Q: The target is a nuclease from Hyphomicrobiales: MNWKPISAAFLSVLSAVVYTHDASAGSCTAVARGACVIDGDTITVNRERIRIANVDAPEISRPKCDAERRLGLVAKRRLAELLAAGEPVIKRGDPDSGRIKDRYGRTLATITVNGKDVGEALISEMLARPWGGKRRSWCE

The starting nanobody is: DVQLQASGGGSVQAGGSLRLSCVASQNKVRISIAGWYRQVPGSQRERVALILDDQVAYAGSVEGRFTISRDNAKNSIYLQMNNLKPEDSAVYYCRATAKGMYWGQGTQVTVSS

Folding the sequences together gives this model.
């Protein structure tokens, strides 16, 4: 019987997740391979702040209402789940503008897992919106 | 493949309650994010409620009136709808993500004044 390496990784990951919450990164959800999810469109990987290009997720830190905060928490959890489902492939750069960094110094990137773009997944699940589209309140 | 069967719709007067149920087929695949959506003819489908593990989120228009829950042992997702208003009238759809994203058949909710 082949006991999958995933079982051993689960034990290791569960221990690391419980106690790898880095105080310097603030409140984030640790995922394997040095990744940590800050919110529905922002992660860190080995201390590099990555903003997922062309998506806008609900705010958790400064939400305009409780509905926005709660949706942002679901989006954050979902992004962590998507990133844990396989090996993330990070393609740096905003494909629409060609820009590598935003004005806050975050790396713009697209991220795929198992060939599926995580930003598009969040949009299709109504956890995020396309960046630069008509903005609607998350509170209505 | 996962098949979702939604039920529990019907007609009710304003202020009333309904409970929607969504049952996944006999499928041993873990269901991740799940939720309820609604659609009025001529409009896009809108998010009503989502559940992922212990996290829930609601549209602002239903906050405090609707409660989403799920029972993983029965592969079921529920929407308790209280204090219903005429503007809640719509076809309600459940959705669940497992290997792919699956939609249930709609169930009509009609709230009369």
């Amino acid at each position: 019987m082949n006991w999958k390496p995933i079982s051993a990784a689960f034990l290791s990951v569960l221990s690391a997740v419980v106690y790898t919450h880095d105080a310097s990164a603030g409140s984030c959800t640790a995922v394997a391979r040095g990744a940590c999810v800050i919110d529905g469109d922002t992660i860190t990987v080995n201390r590099e702040r990555i903003r997922i290009a062309n998506v806008d997720a609900p705010e958790i830190s400064r939400p305009k209402c409780d509905a926005e905060r709660r949706l942002g928490l679901v989006a954050k959890r979902r992004l962590a789940e998507l990133l844990a489902a396989g090996e993330p492939v990070i393609k740096r750069g905003d494909p629409d503008s060609g820009r590598i960094k935003d004005r806050y110094g975050r790396t713009l990137a697209t991220i795929t897992v198992n060939g599926k773009d995580v930003g598009e997944a969040l949009i299709s699940e109504m956890l995020a919106r396309p960046w630069g589209g008509k903005r609607r309140s998350w509170c209505e | 493949d996962v098949q979702l069967q939604a039920s529990g719709g019907g007609s009710v007067q304003a202020g009333g309650s309904l409970r929607l149920s969504c049952v996944a087929s006999q499928n041993k695949v873990r269901i991740s994010i799940a939720g309820w959506y609604r659609q009025v003819p001529g409009s896009q489908r809108e998010r009503v409620a989502l559940i992922l593990d212990d996290q829930v989120a609601y549209a602002g228009s239903v906050e405090g009136r609707f409660t989403i829950s799920r029972d993983n042992a029965k592969n079921s997702i529920y929407l308790q709808m209280n204090n219903l208003k005429p503007e809640d009238s719509a076809v309600y759809y459940c959705r669940a993500t497992a290997k792919g994203m699956y939609w249930g058949q709609g169930t009509q909710v009609t709230v009369s004044s």

A: All structures and binding effects here are computed predictions that would take experiments to confirm.

Q: With each chain numbered sequentially, how does the binder mutant S32D/R95N fare?

A: It ranks far lower than the starting design. Originally, Ser32 in CDR1 hydrogen-bonds to target Arg78 and Glu81, while Arg95 in CDR3 hydrogen-bonds to the backbone of target Ser124 and rests against Glu125. The mutant cannot be placed reliably. An aspartate may repel Glu81, and asparagine may lack arginine's reach, but the two effects cannot be separated.

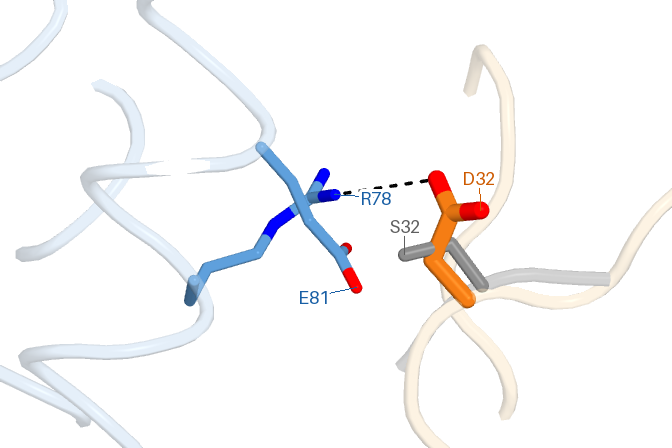
S32D beside target Arg78 and Glu81, with the old side chain gray, the new one orange and target residues blue. Dashes in these pictures mark polar contacts in a single prediction; only those that persist from model to model count as bonds in the text.

Q: What does T97I do?

A: The predicted effect is about neutral, so the starting design remains the incumbent. Thr97 in CDR3 only grazes target Arg78 and Glu125, whereas isoleucine settles against Glu125. Binder Leu52 also gains contact with target Val74. However, the salt bridge from binder Arg30 to target Glu81 disappears, as does the bond from binder Arg95 to the target backbone, so gains and losses may cancel.

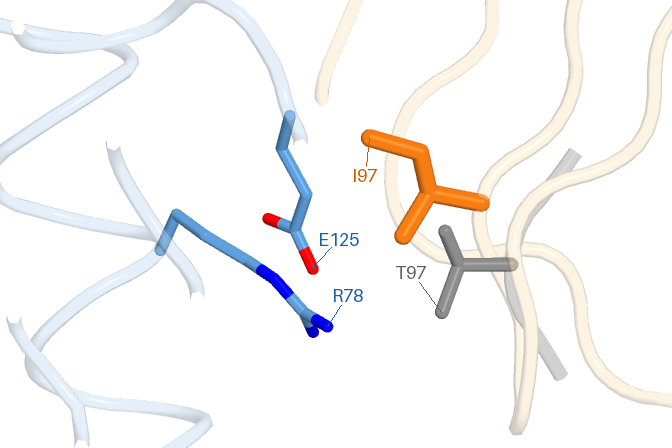
T97I with target Arg78 and Glu125.

Q: And R95L?

A: It underperforms in silico. Binder Arg95's hydrogen bond to target Ser124 and its contact with Glu125 both go, and leucine finds no stable partner. New contacts from binder Leu52 to target Val74 and from binder Met101 to target Glu125 apparently do not compensate. The position seems to need a long side chain that can donate a hydrogen bond.

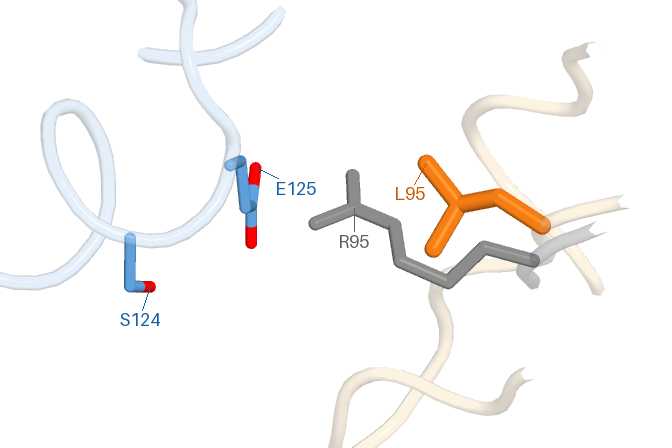
R95L with target Ser124 and Glu125.

Q: What happens with S32P?

A: The predicted effect is strongly negative, and no reliable binding arrangement emerges. Proline lacks the hydroxyl that suits binder Ser32 to hydrogen bonding with target Arg78 and Glu81. Its ring also constrains the backbone, which may distort CDR1.

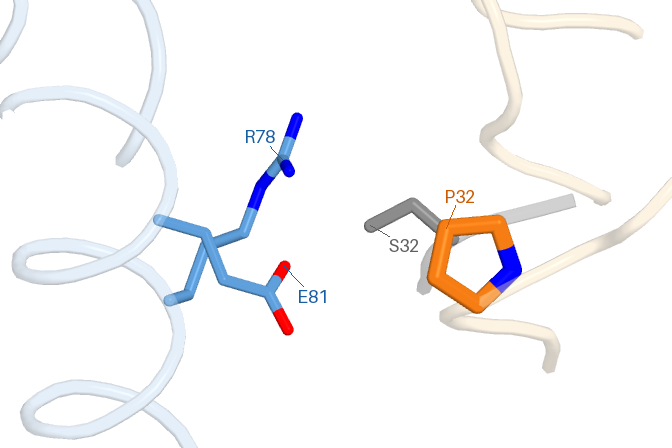
S32P with target Arg78 and Glu81.

Q: How does I33K/M101Y compare?

A: This mutant ranks far below the incumbent, and its placement is uncertain. Ile33 in CDR1 lies against target Arg78 and Leu127, while Met101 in CDR3 just brushes target Ser124. Lysine would bring a positive charge between an arginine and a hydrophobic side chain, a plausible mismatch, though the bulky tyrosine may contribute too.

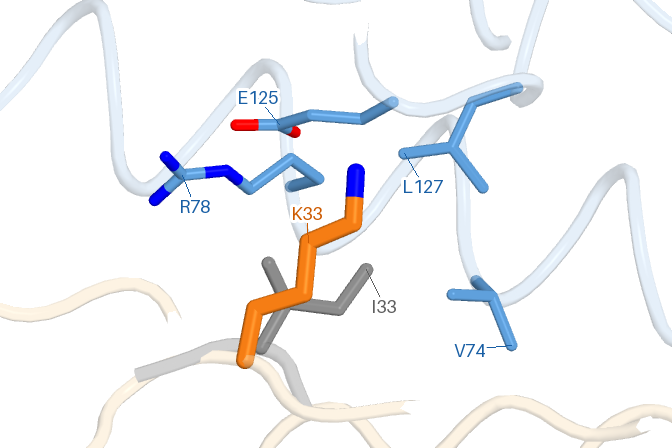
I33K laid onto the earlier design's pose, with target Val74, Arg78, Glu125 and Leu127.

Q: What about I33T/L52I?

A: It underperforms by a wide margin in silico. The smaller, more polar Thr33 loses isoleucine's hold on target Arg78 and Leu127. In CDR2, Leu52 meets target Arg77 and Arg78, whereas Ile52 meets Val74 and Arg77. Binder Arg95 also loses its bond to the target backbone. Poorer packing around Arg78 may explain the drop, but neither substitution is isolated.

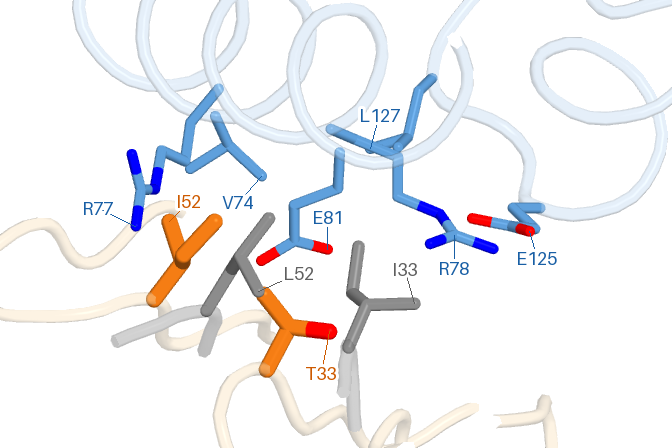
L52I and I33T with target Val74, Arg77, Arg78, Glu81, Glu125 and Leu127.

Q: What comes of D53F?

A: The predicted effect is large and negative. Asp53 in CDR2 forms a salt bridge with target Arg77, although it also sits near the like charge of target Glu81. With phenylalanine there is no dependable model of the complex. Removing the repulsion seems not to make up for placing a large, uncharged ring at this charged spot.

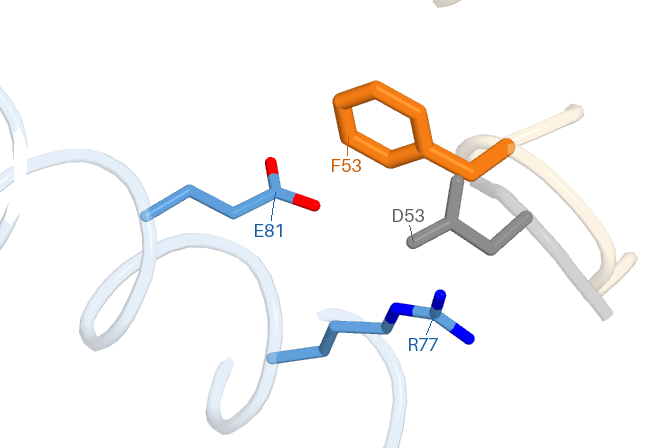
D53F with target Arg77 and Glu81.

Q: Where does L52G rank?

A: Far lower, with no convincing position on the target. Binder Leu52 leans on target Arg77 and Arg78, whose long side chains offer hydrocarbon surface as well as charge. Glycine has no side chain to cover that surface, and it may also loosen CDR2.

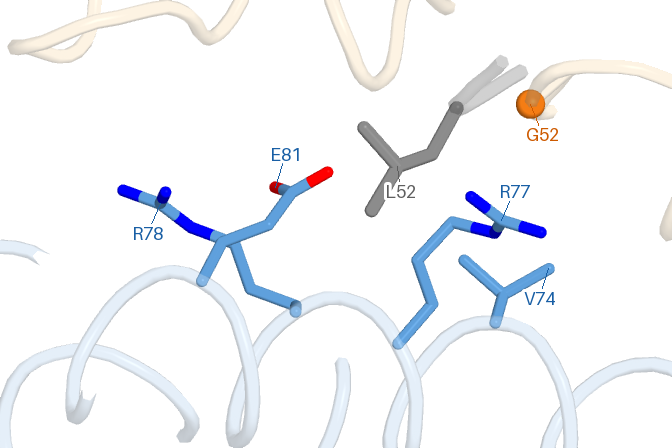
L52G with target Val74, Arg77, Arg78 and Glu81.

Q: How does V56D/A57I do?

A: It heavily underperforms the incumbent in silico. Local CDR2 contacts change little: position 56 still skims target Arg70, and Ile57 meets target Arg70 and Leu71 as alanine does. The whole binder shifts, however, perhaps to accommodate the larger residue or the new charge. It gains contacts with target Val74 and a salt bridge from its Arg95 to target Glu125, but CDR1 loses the salt bridge to target Glu81, the hydrogen bond to Arg78 and the contact with Leu127.

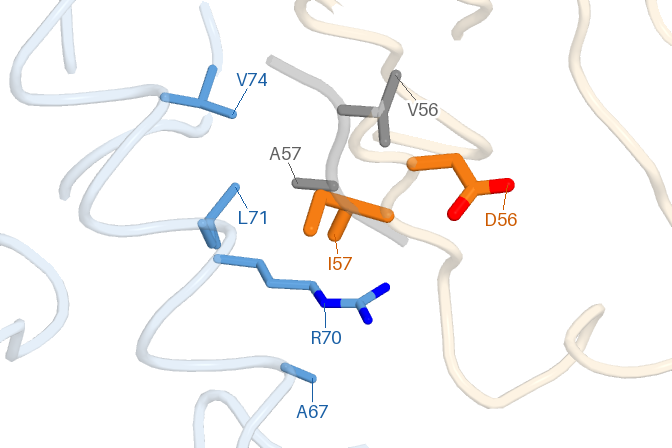
A57I and V56D with target Ala67, Arg70, Leu71 and Val74.

Q: What about Q55L?

A: It ranks higher and becomes the incumbent. Gln55 in CDR2 hardly reaches target Leu73 and Val74, whereas leucine nestles against both and against Arg77. A nonpolar side chain probably covers this hydrophobic patch of helix better than a polar amide does. Q55L is carried forward.

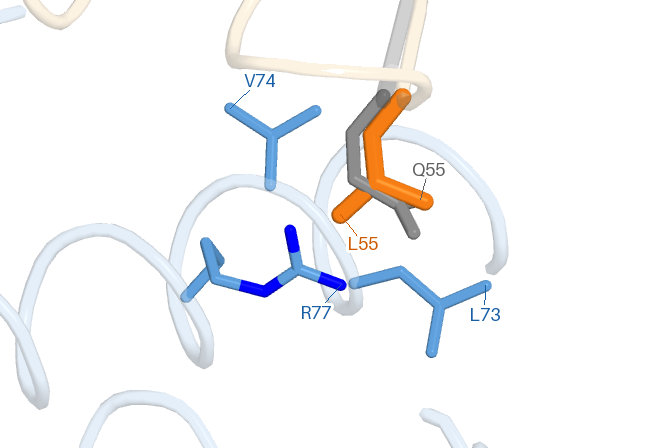
Q55L with target Leu73, Val74 and Arg77.

Q: On that background, what does L52R do?

A: Its predicted effect is strongly negative. In the incumbent, Leu52 fits among target Val74, Arg77, Arg78 and Glu81, but the mutant has no trustworthy placement. Although arginine could in principle pair with Glu81, repulsion from the two target arginines probably dominates.

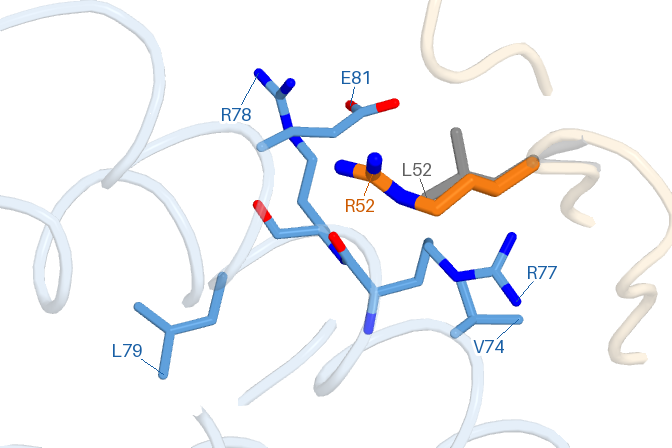
L52R laid onto the earlier design's pose, with target Val74, Arg77, Arg78, Leu79 and Glu81.

Q: And L52F?

A: It ranks about level, so the incumbent keeps Leu52. Phenylalanine retains the contacts with target Arg77, Arg78 and Glu81, gives up Val74 and adds a backbone hydrogen bond to Arg77. Binder Met101 gains contact with target Glu125. Meanwhile, binder Ser32 loses its bond to Arg78, and binder Asp53 loses both its salt bridge and its unfavorable closeness to Glu81. Position 52 appears to tolerate a larger hydrophobic group.

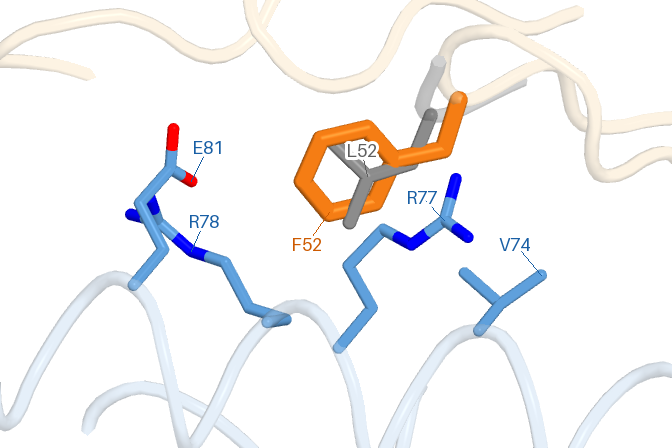
L52F with target Val74, Arg77, Arg78 and Glu81.

Q: How does D54S/L55R fare?

A: It ranks far lower and cannot be positioned with confidence. In the incumbent's CDR2, Asp54 forms a salt bridge with target Arg77, and Leu55 covers target Leu73, Val74 and Arg77. Together the substitutions remove a negative charge and add a positive one near that arginine, probably also spoiling the hydrophobic fit. Their separate shares are unknown.

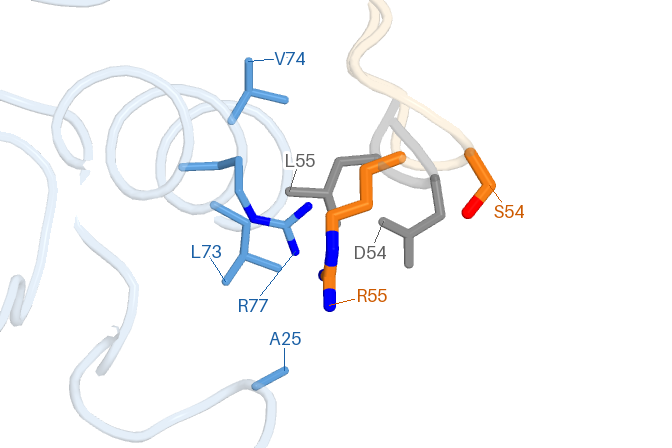
L55R and D54S laid onto the earlier design's pose, with target Ala25, Leu73, Val74 and Arg77.

Q: What happens with I33L/T97I?

A: This mutant outperforms the incumbent in silico, and both substitutions are carried forward alongside Q55L. Binder Leu33 keeps the contact with target Leu127 but drops the one with Arg78. Binder Ile97 presses against target Glu125, which threonine only grazes, and binder Met101 joins it there. Since T97I alone is neutral in the starting design, the gain may depend on Leu33 or on the combination with Leu55. The contacts do not settle which.

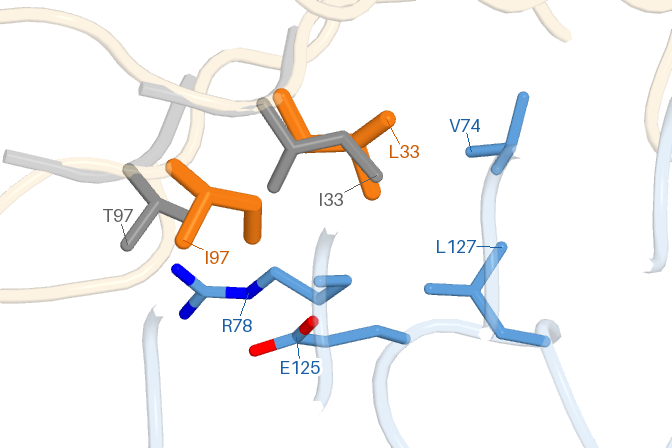
I33L and T97I with target Val74, Arg78, Glu125 and Leu127.

Q: What is the effect of L52I/L55G?

A: The predicted effect is sharply negative. Binder Leu52 and Leu55 together cover target Leu73, Val74, Arg77, Arg78 and Glu81. In the mutant the binder moves: Ile52 lies against target Arg70 and Leu71, with a backbone hydrogen bond to Arg70, and Gly55 only brushes target Trp3 and Arg70. This suggests that the leucine pair holds CDR2 in place along the helix.

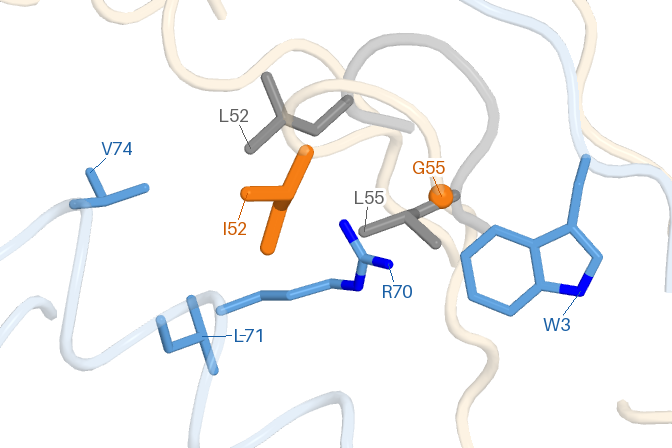
L52I and L55G, with the old binder laid onto the new pose, beside target Trp3, Arg70, Leu71 and Val74.

Q: How does D54W/R95N compare?

A: It ranks lower, and the incumbent stays. Binder position 54 has no stable target contact here as either aspartate or tryptophan. Binder Arg95 now rests on target Glu125 and hydrogen-bonds to its backbone, and asparagine does neither. That loss is the likelier cause, in line with R95L, though tryptophan may play a part.

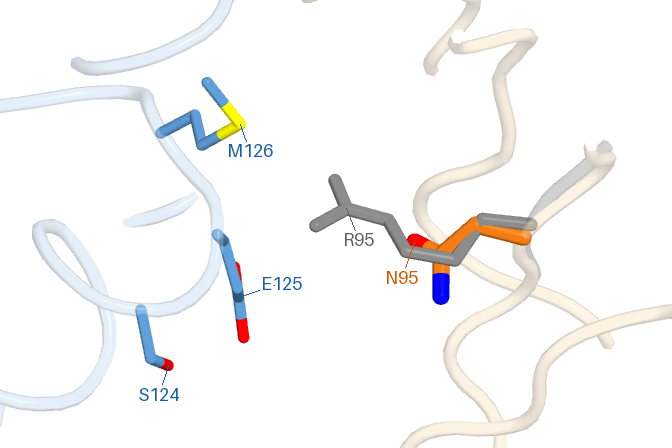
R95N with target Ser124, Glu125 and Met126.

Q: Which design is best overall?

A: The mutant I33L/Q55L/T97I, which ranks far higher than the start and has a confidently predicted interface. Its sequence is: DVQLQASGGGSVQAGGSLRLSCVASQNKVRISLAGWYRQVPGSQRERVALILDDLVAYAGSVEGRFTISRDNAKNSIYLQMNNLKPEDSAVYYCRAIAKGMYWGQGTQVTVSS

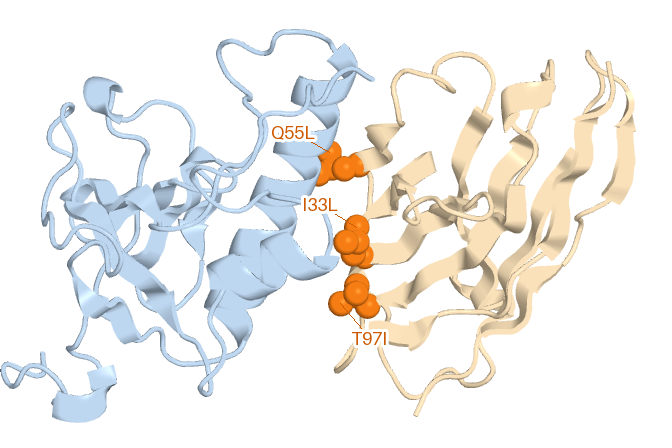
The final complex, with the target pale blue, the binder pale orange and side chains that differ from the start as orange spheres.

Q: What does this target want from a binder?

A: The predictions favor hydrophobic cover on the target helix around Leu73, Val74 and Arg77, supplied by leucine at binder position 55 and leucine or phenylalanine at 52. They also favor binder Leu33 and Ile97, taken together, against target Leu127 and Glu125.

Around that packing, they favor keeping three polar binder residues: the small Ser32 for hydrogen bonds to target Arg78 and Glu81, the acidic Asp53 beside target Arg77, and the long Arg95 to reach the target backbone near Glu125.

They argue against proline at 32, glycine or arginine at 52, phenylalanine at 53 and shorter side chains at 95. With less certainty, because the substitutions come in pairs, they also disfavor aspartate at 32, polar or charged residues at 33, isoleucine at 52, losing Leu55, and added charge and bulk at 56 and 57. Overall, the predictions favor meeting the target's arginine-rich helix with nonpolar surface and keeping new positive charge away from it.